Client: My target is a bacterial DUF5655 domain-containing protein: MIPASERAFFIGHESALPIYERLREAVCALDEGIEVRVGRSQLSFYGRHMFAAVSFLKARKAADRPPVYLTLTVGLPFRLDTPRVDVATEPYPGRWTHHLTLSLEADVDEELMAWVAEAYDFSEAKR

My starting nanobody, numbered sequentially, is: DVQLVESGGGLVQPGGSLRLSCAASESIERINQIAWYRQGPGEQRELVAVILKRGRKFYADSVKGRFTISRDNAKNMVYLLMSNLRPEDTAVYYCNRQSGGPWGQGTQVTVSS

The two are predicted to dock like this:
Amino acid sequence: MIPASERAFFIGHESALPIYERLREAVCALDEGIEVRVGRSQLSFYGRHMFAAVSFLKARKAADRPPVYLTLTVGLPFRLDTPRVDVATEPYPGRWTHHLTLSLEADVDEELMAWVAEAYDFSEAKR
Amino acid sequence: DVQLVESGGGLVQPGGSLRLSCAASESIERINQIAWYRQGPGEQRELVAVILKRGRKFYADSVKGRFTISRDNAKNMVYLLMSNLRPEDTAVYYCNRQSGGPWGQGTQVTVSS
């Protein structure tokens, strides 16, 4: 079901593709209008604006990074207080960028999706 | 600091229903996410349901179709309506902001004949 352009992002990282397939299905189910845009270093989820992205960014230290992983980046109006977040920064007041490392399909759970849905709702409220 | 206090637990027979309440110390309109978690004997705390500020809801697979989370902004309350309860739903139930924060004492739900 994944377009060829998106699958190509995973050349050399094919073991991470099942994680992405699970995540893509769940994210796109939030709204019919959600699109994926393919970039050089990330796949970005868009409504009216970008609200989340996946990449192979090495947010977690090498000693703790699983051999198969996918990094989820989400923008929220608050900082998450959870060990699941590897990096959180506030590039603008009231806008927090979070990087989370996913290593299993099961990491795409209802807790994660509630955060992604919040990022989507936050993004859609912007003008 | 918002405080969330759980209530409404009790003993119920299998197949029965129970409504848990989560009372907030301040307006829940300012709280982005409120969630119900549960912890059974010897188990890790697990997510049960989440309600977002704009009303979007999420449920663990184990409770989909049986539990309903809702919010009442006028009363500063979040509810968990539990239907068709099973012995495996026995746990201490907690509400918390999914962004984090201190845990309350919880409310015990026991499903037993």

Consultant: All the structures and binding outcomes I describe are computed predictions rather than measurements.

Client: Binder L52 rests against target A117 and E118, binder R54 meets target D121, and binder Y59 grazes target E110. Would swapping in L52D/R54Q/Y59W upgrade binding?

Consultant: No, it is a large predicted downgrade, with no reliable binding pose. Adding negative charge and removing positive charge beside an acidic helix probably hurts, though no single mutation can be blamed.

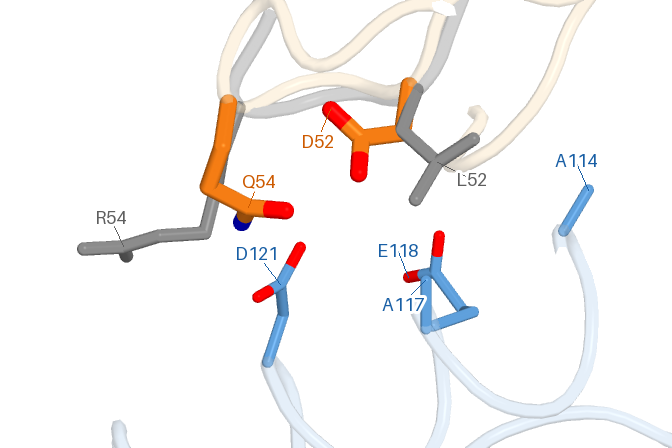
L52D/R54Q is overlaid on the incumbent's pose, with old side chains gray, new ones orange, and target A117, E118 and D121 blue. Only one of the repeated predictions is pictured each time, with dashes for its possible hydrogen bonds; a bond that most other predictions lack is treated as absent in the text.

Client: Binder N32 contacts target F78 and E118, while binder S99 touches F78 and shares a backbone hydrogen bond with target D81. Is N32L/L52I/S99N worth synthesizing for tighter binding?

Consultant: No, it is expected to bind far worse. No dependable complex emerges, so contacts cannot show which mutation is responsible.

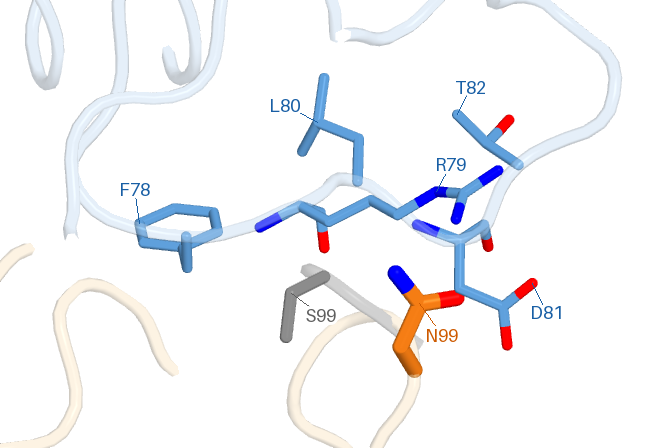
S99N is overlaid on the incumbent's pose near target F78, D81 and T82.

Client: Binder Q33 touches target A114 and hydrogen-bonds to its backbone. Is Q33R/L52E/Y59N harmful or helpful to the complex?

Consultant: Very harmful in the prediction, which cannot place the binder confidently. Arginine may be too long for that bond, and glutamate may repel target E118.

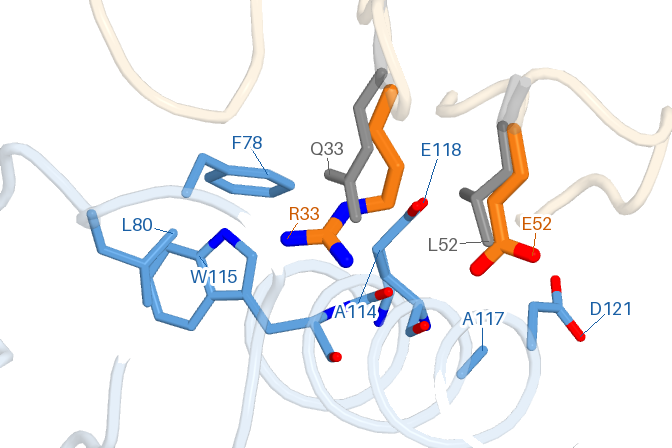
Q33R/L52E is overlaid on the incumbent's pose near target A114, A117 and E118.

Client: Suppose someone swaps in L52N/Y59T/G101N, where binder G101 only brushes target D81. Is that an upgrade?

Consultant: No, a steep modelled downgrade, without a settled pose. A polar asparagine may suit target A117 poorly, but the other mutations could contribute.

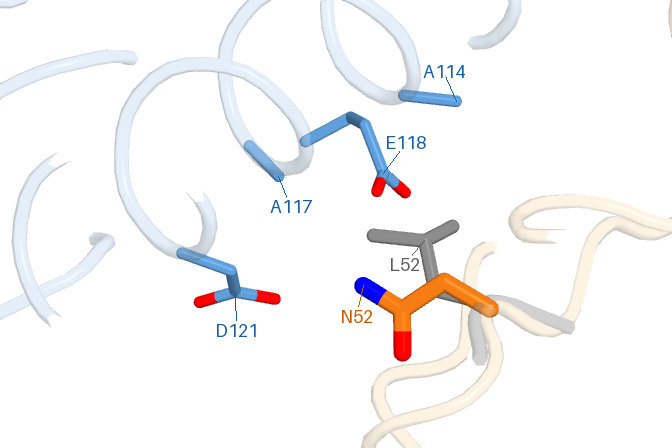
L52N is overlaid on the incumbent's pose beside target A117 and E118.

Client: Binder K53 has no consistent target contact. Is the K53R variant worth making?

Consultant: No, predicted binding is far worse, and the placement is uncertain. The charge is conserved, and the contacts offer no explanation.

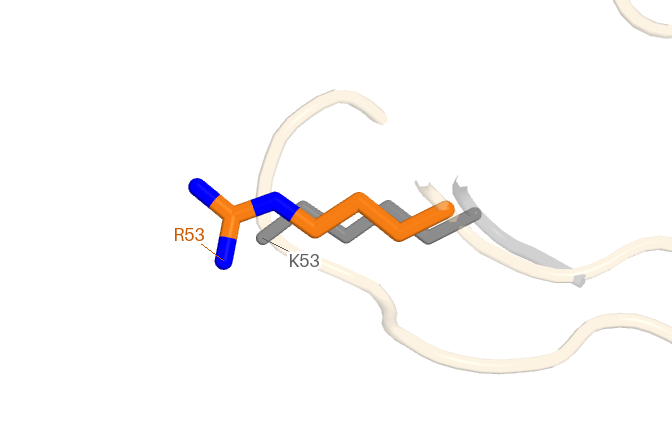
K53R is shown with no target residue near enough to draw.

Client: Binder V50 sits against target A114. Does V50P harm or help?

Consultant: It is predicted to do great harm, leaving no convincing pose. Proline lacks a backbone amide hydrogen and may distort the strand leading into CDR2.

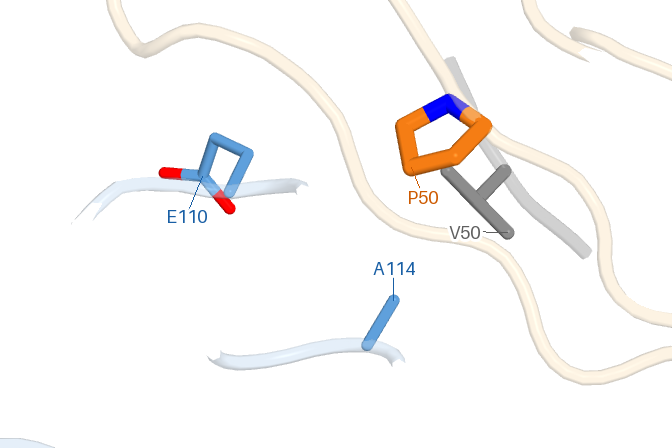
V50P is shown with target E110 and A114.

Client: What if Q33L alone replaces the glutamine that bonds to target A114? Would that be an upgrade?

Consultant: No, a major computed downgrade, with no trustworthy arrangement. Leucine's side chain cannot hydrogen-bond, which suggests the glutamine's polar tip matters.

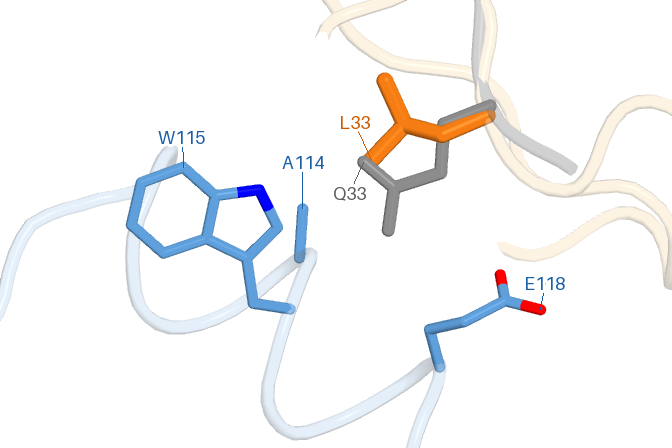
Q33L is overlaid on the incumbent's pose beside target A114, W115 and E118.

Client: Binder F58 lies against target E110, M113, A114 and A117. Is F58M worth synthesizing?

Consultant: Yes, likely worth it: predicted binding is far better, and this variant becomes the incumbent. M58 keeps the contacts with target M113, A114 and A117 but leaves E110. A flexible methionine may fit this shallow nonpolar patch better than a rigid ring, letting its neighbours settle differently.

Binder Q33 and K53 gain hydrogen bonds to target E118, and binder R54 reaches target A125. In exchange, binder N32 leaves E118, binder R56 loses its bond to target L30, and binder K64 loses its salt bridge to E110.

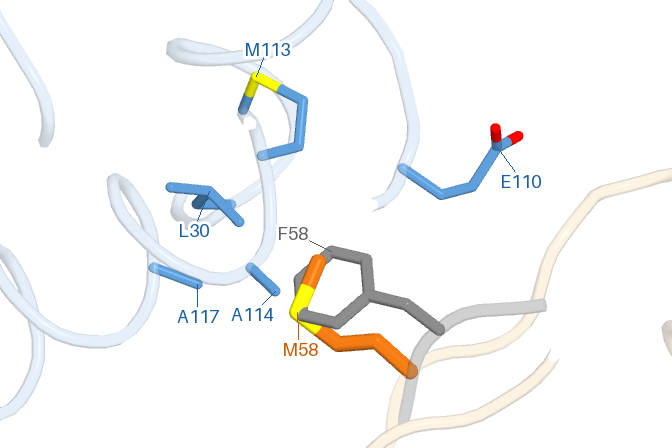
F58M is shown with target E110, M113, A114 and A117.

Client: Binder N32 now touches just target F78. Is N32H harmful or helpful?

Consultant: Neither; it is predicted to be roughly neutral and is not kept. Histidine touches target P77 as well as F78, but gains and losses elsewhere may cancel, including loss of binder K53's bond to target E118.

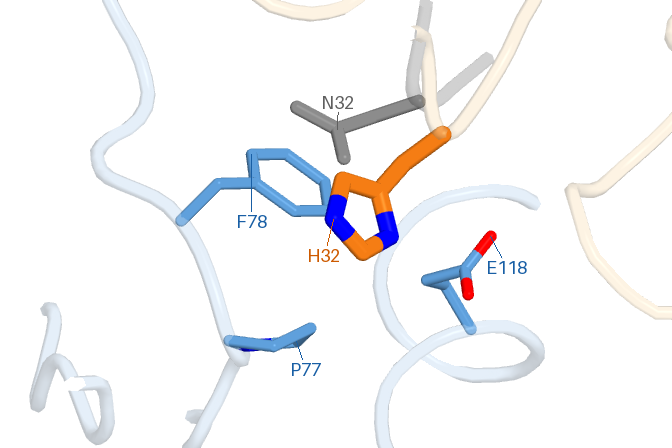
N32H is shown with target P77, F78 and E118.

Client: Suppose L52A trims the leucine lying against target A117 and E118. Is that an upgrade?

Consultant: No, a large predicted downgrade, and the pose becomes unreliable. Alanine is probably too short to cover that stretch of helix.

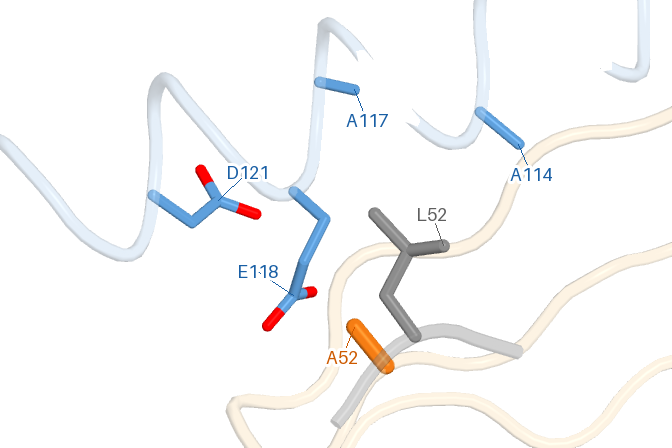
L52A is shown with target A114, A117, E118 and D121.

Client: Binder R54 contacts target D121 and A125. Is R54E worth making for tighter binding?

Consultant: No, I expect far weaker binding, and no clear pose emerges. Reversing the charge likely sets up repulsion with target D121.

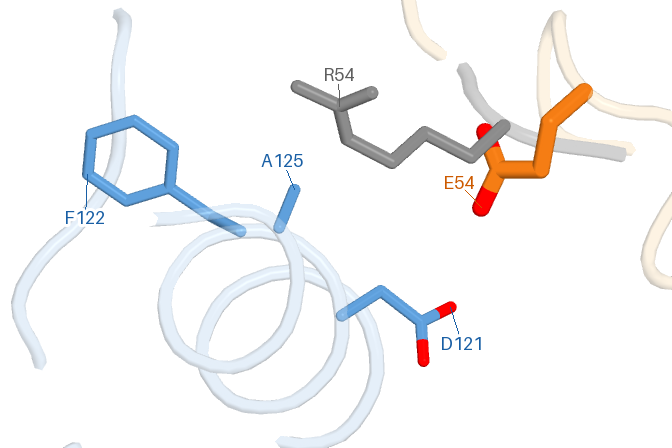
R54E is overlaid on the incumbent's pose beside target D121, F122 and A125.

Client: Binder R56 forms a salt bridge with target D121. Does L52W/R54L/R56N harm or help the complex?

Consultant: It badly harms the modelled complex, leaving its geometry uncertain. Removing both arginines plausibly costs attraction to D121, while tryptophan may crowd the helix.

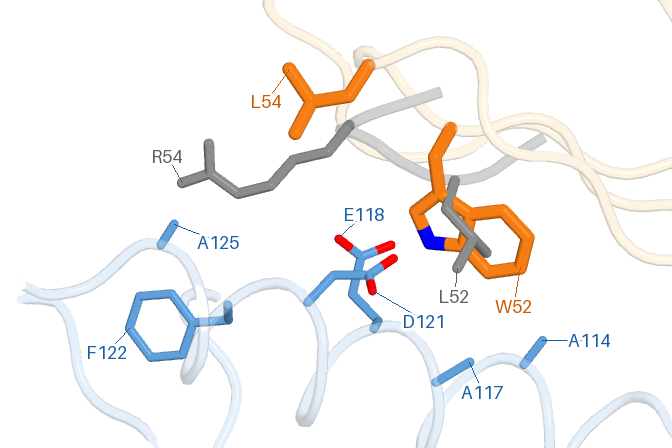
L52W/R54L is overlaid on the incumbent's pose near target A117, E118, D121 and A125.

Client: Would L52F, putting a ring where leucine meets target A117 and E118, be an upgrade?

Consultant: No, a sharp downgrade in predicted binding, without a credible pose. Being hydrophobic is apparently insufficient here; shape seems to matter too.

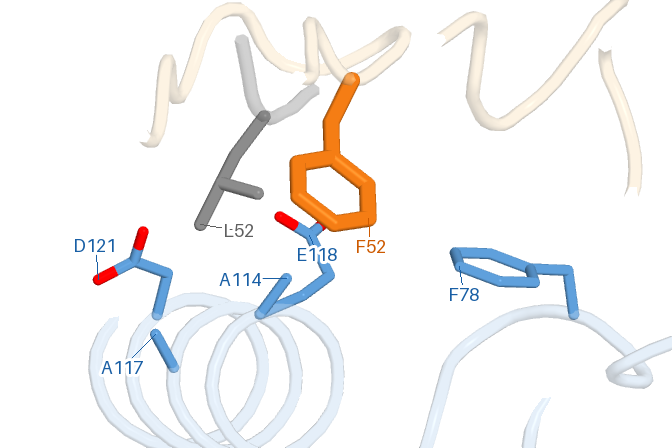
L52F is shown with target F78, A114, A117 and E118.

Client: Is L52W alone, at that same contact, worth synthesizing?

Consultant: No, it is predicted to bind far worse, with no dependable placement even though binder R54 and R56 remain. The indole is probably too bulky.

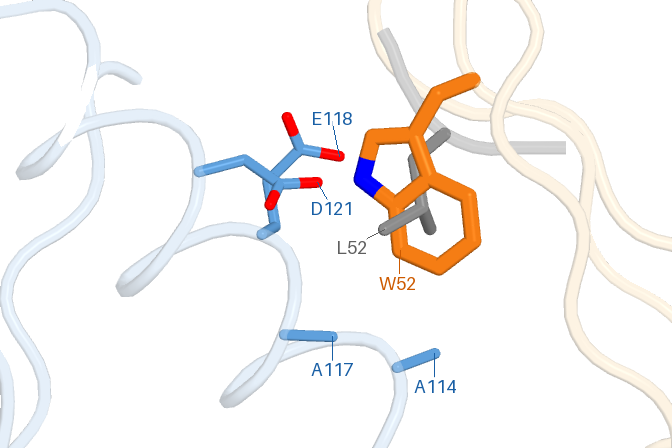
L52W is overlaid on the incumbent's pose beside target A117 and E118.

Client: Binder N32 touches target F78, while binder K53 and Q98 make backbone hydrogen bonds to target E118 and W115, respectively. Is N32H/K53R/Q98N harmful or helpful?

Consultant: Helpful: predicted binding improves, and all three mutations join F58M in the incumbent. H32, R53 and N98 preserve those contacts. N98 also nestles against target W115 and bonds to the backbone of target E111, while binder Q33 gains packing against target A114.

The shorter amide may fit better, but Q98N is not isolated, so the credit belongs to the combination. K53R alone does badly in the starting design, which suggests its effect depends on its surroundings.

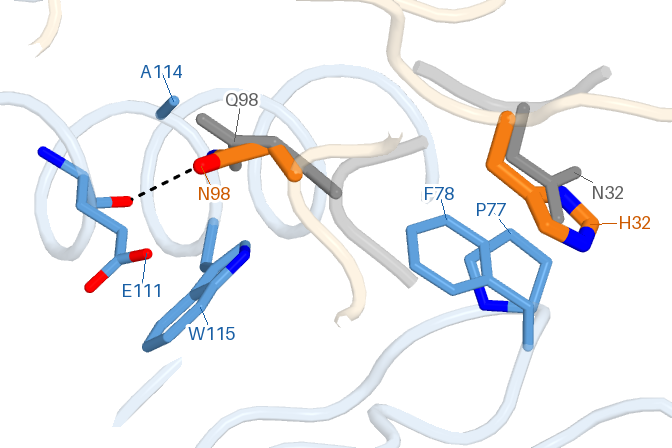
Q98N and N32H are shown with target F78, E111 and W115.

Client: Suppose L52V shortens the side chain facing target A117 and E118. Does that upgrade this incumbent?

Consultant: No, it is a large computed downgrade. Valine only skims target E118 and D121, and binder Q33 and R53 lose their hydrogen bonds to E118. Leucine's reach and shape seem to support the neighbouring polar contacts.

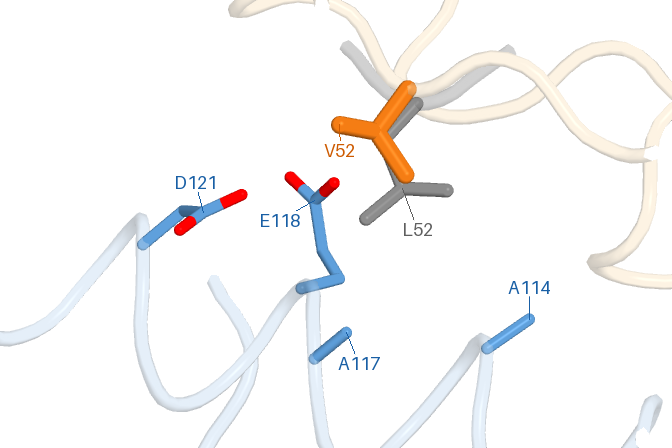
L52V is shown with target A117, E118 and D121.

Client: Binder R53 bonds through its backbone to target E118. Is R53Y worth making?

Consultant: Probably not; predicted binding looks unchanged, so arginine stays. Tyrosine keeps the same bond, presumably because it needs only the main chain.

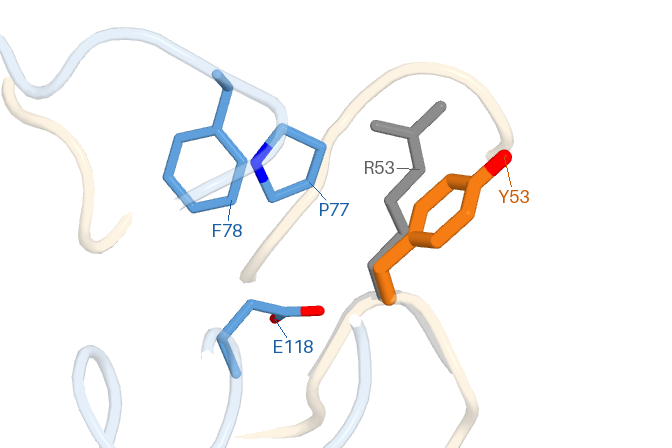
R53Y is shown with target P77, F78 and E118.

Client: Binder G100, in CDR3, lightly brushes target D81. Is G100P harmful or helpful?

Consultant: Very helpful by the prediction, making this variant the incumbent. Proline itself only grazes target E111. Elsewhere, binder L52 gains contact with target A114, binder R53 meets target F78, and binder R54 makes a backbone bond to target E118. Some packing is lost, between binder Q33, L47 and R54 and target E118, E111 and A125, respectively. With so little direct contact, proline may act by stiffening CDR3 in a favorable shape.

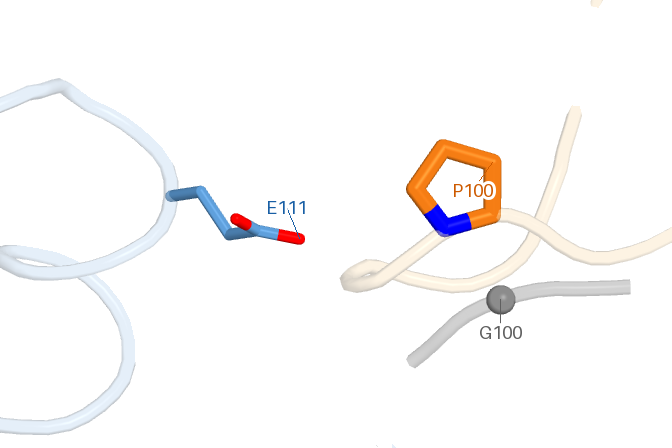
G100P is shown near target E111, with the previous binder overlaid on the new pose.

Client: Which design is best overall?

Consultant: The one carrying N32H/K53R/F58M/Q98N/G100P. It has a confidently modelled interface and is predicted to bind far better than the start: DVQLVESGGGLVQPGGSLRLSCAASESIERIHQIAWYRQGPGEQRELVAVILRRGRKMYADSVKGRFTISRDNAKNMVYLLMSNLRPEDTAVYYCNRNSPGPWGQGTQVTVSS

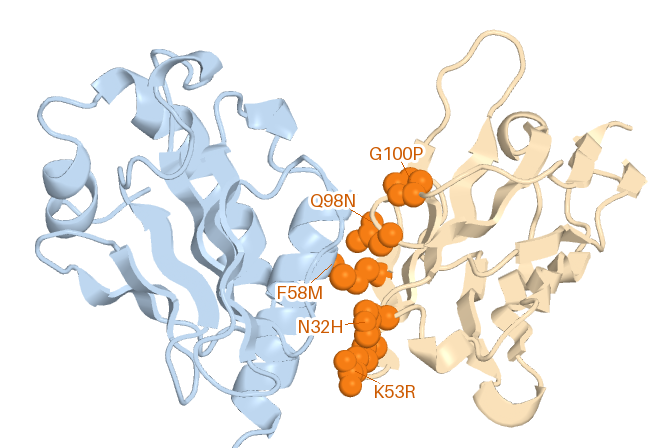
The whole complex shows the target in pale blue, the binder in pale orange and the mutated side chains as orange spheres.

Client: So what does this target want from a binder?

Consultant: The predictions favor well-fitted aliphatic side chains over target M113, A114 and A117, supplied by binder V50, L52 and M58. Methionine beats phenylalanine at 58, whereas every variant replacing L52 fares far worse.

Around that patch, they favor polar and positive partners for the target's acids. Binder Q33 bonds to target E118 and the A114 backbone, binder R54 and R56 meet target D121, and binder R97 forms a salt bridge with target D81. Binder H32 and R53 cover target F78, although tyrosine looks comparable at 53. In CDR3, they favor the small polar N98 and S99, which together bond to target E111, D81 and T82, followed by proline at 100.

On the binder, the predictions argue against resizing L52, putting leucine at 33, placing acidic residues opposite target E118 and D121, or introducing proline into the strand at 50.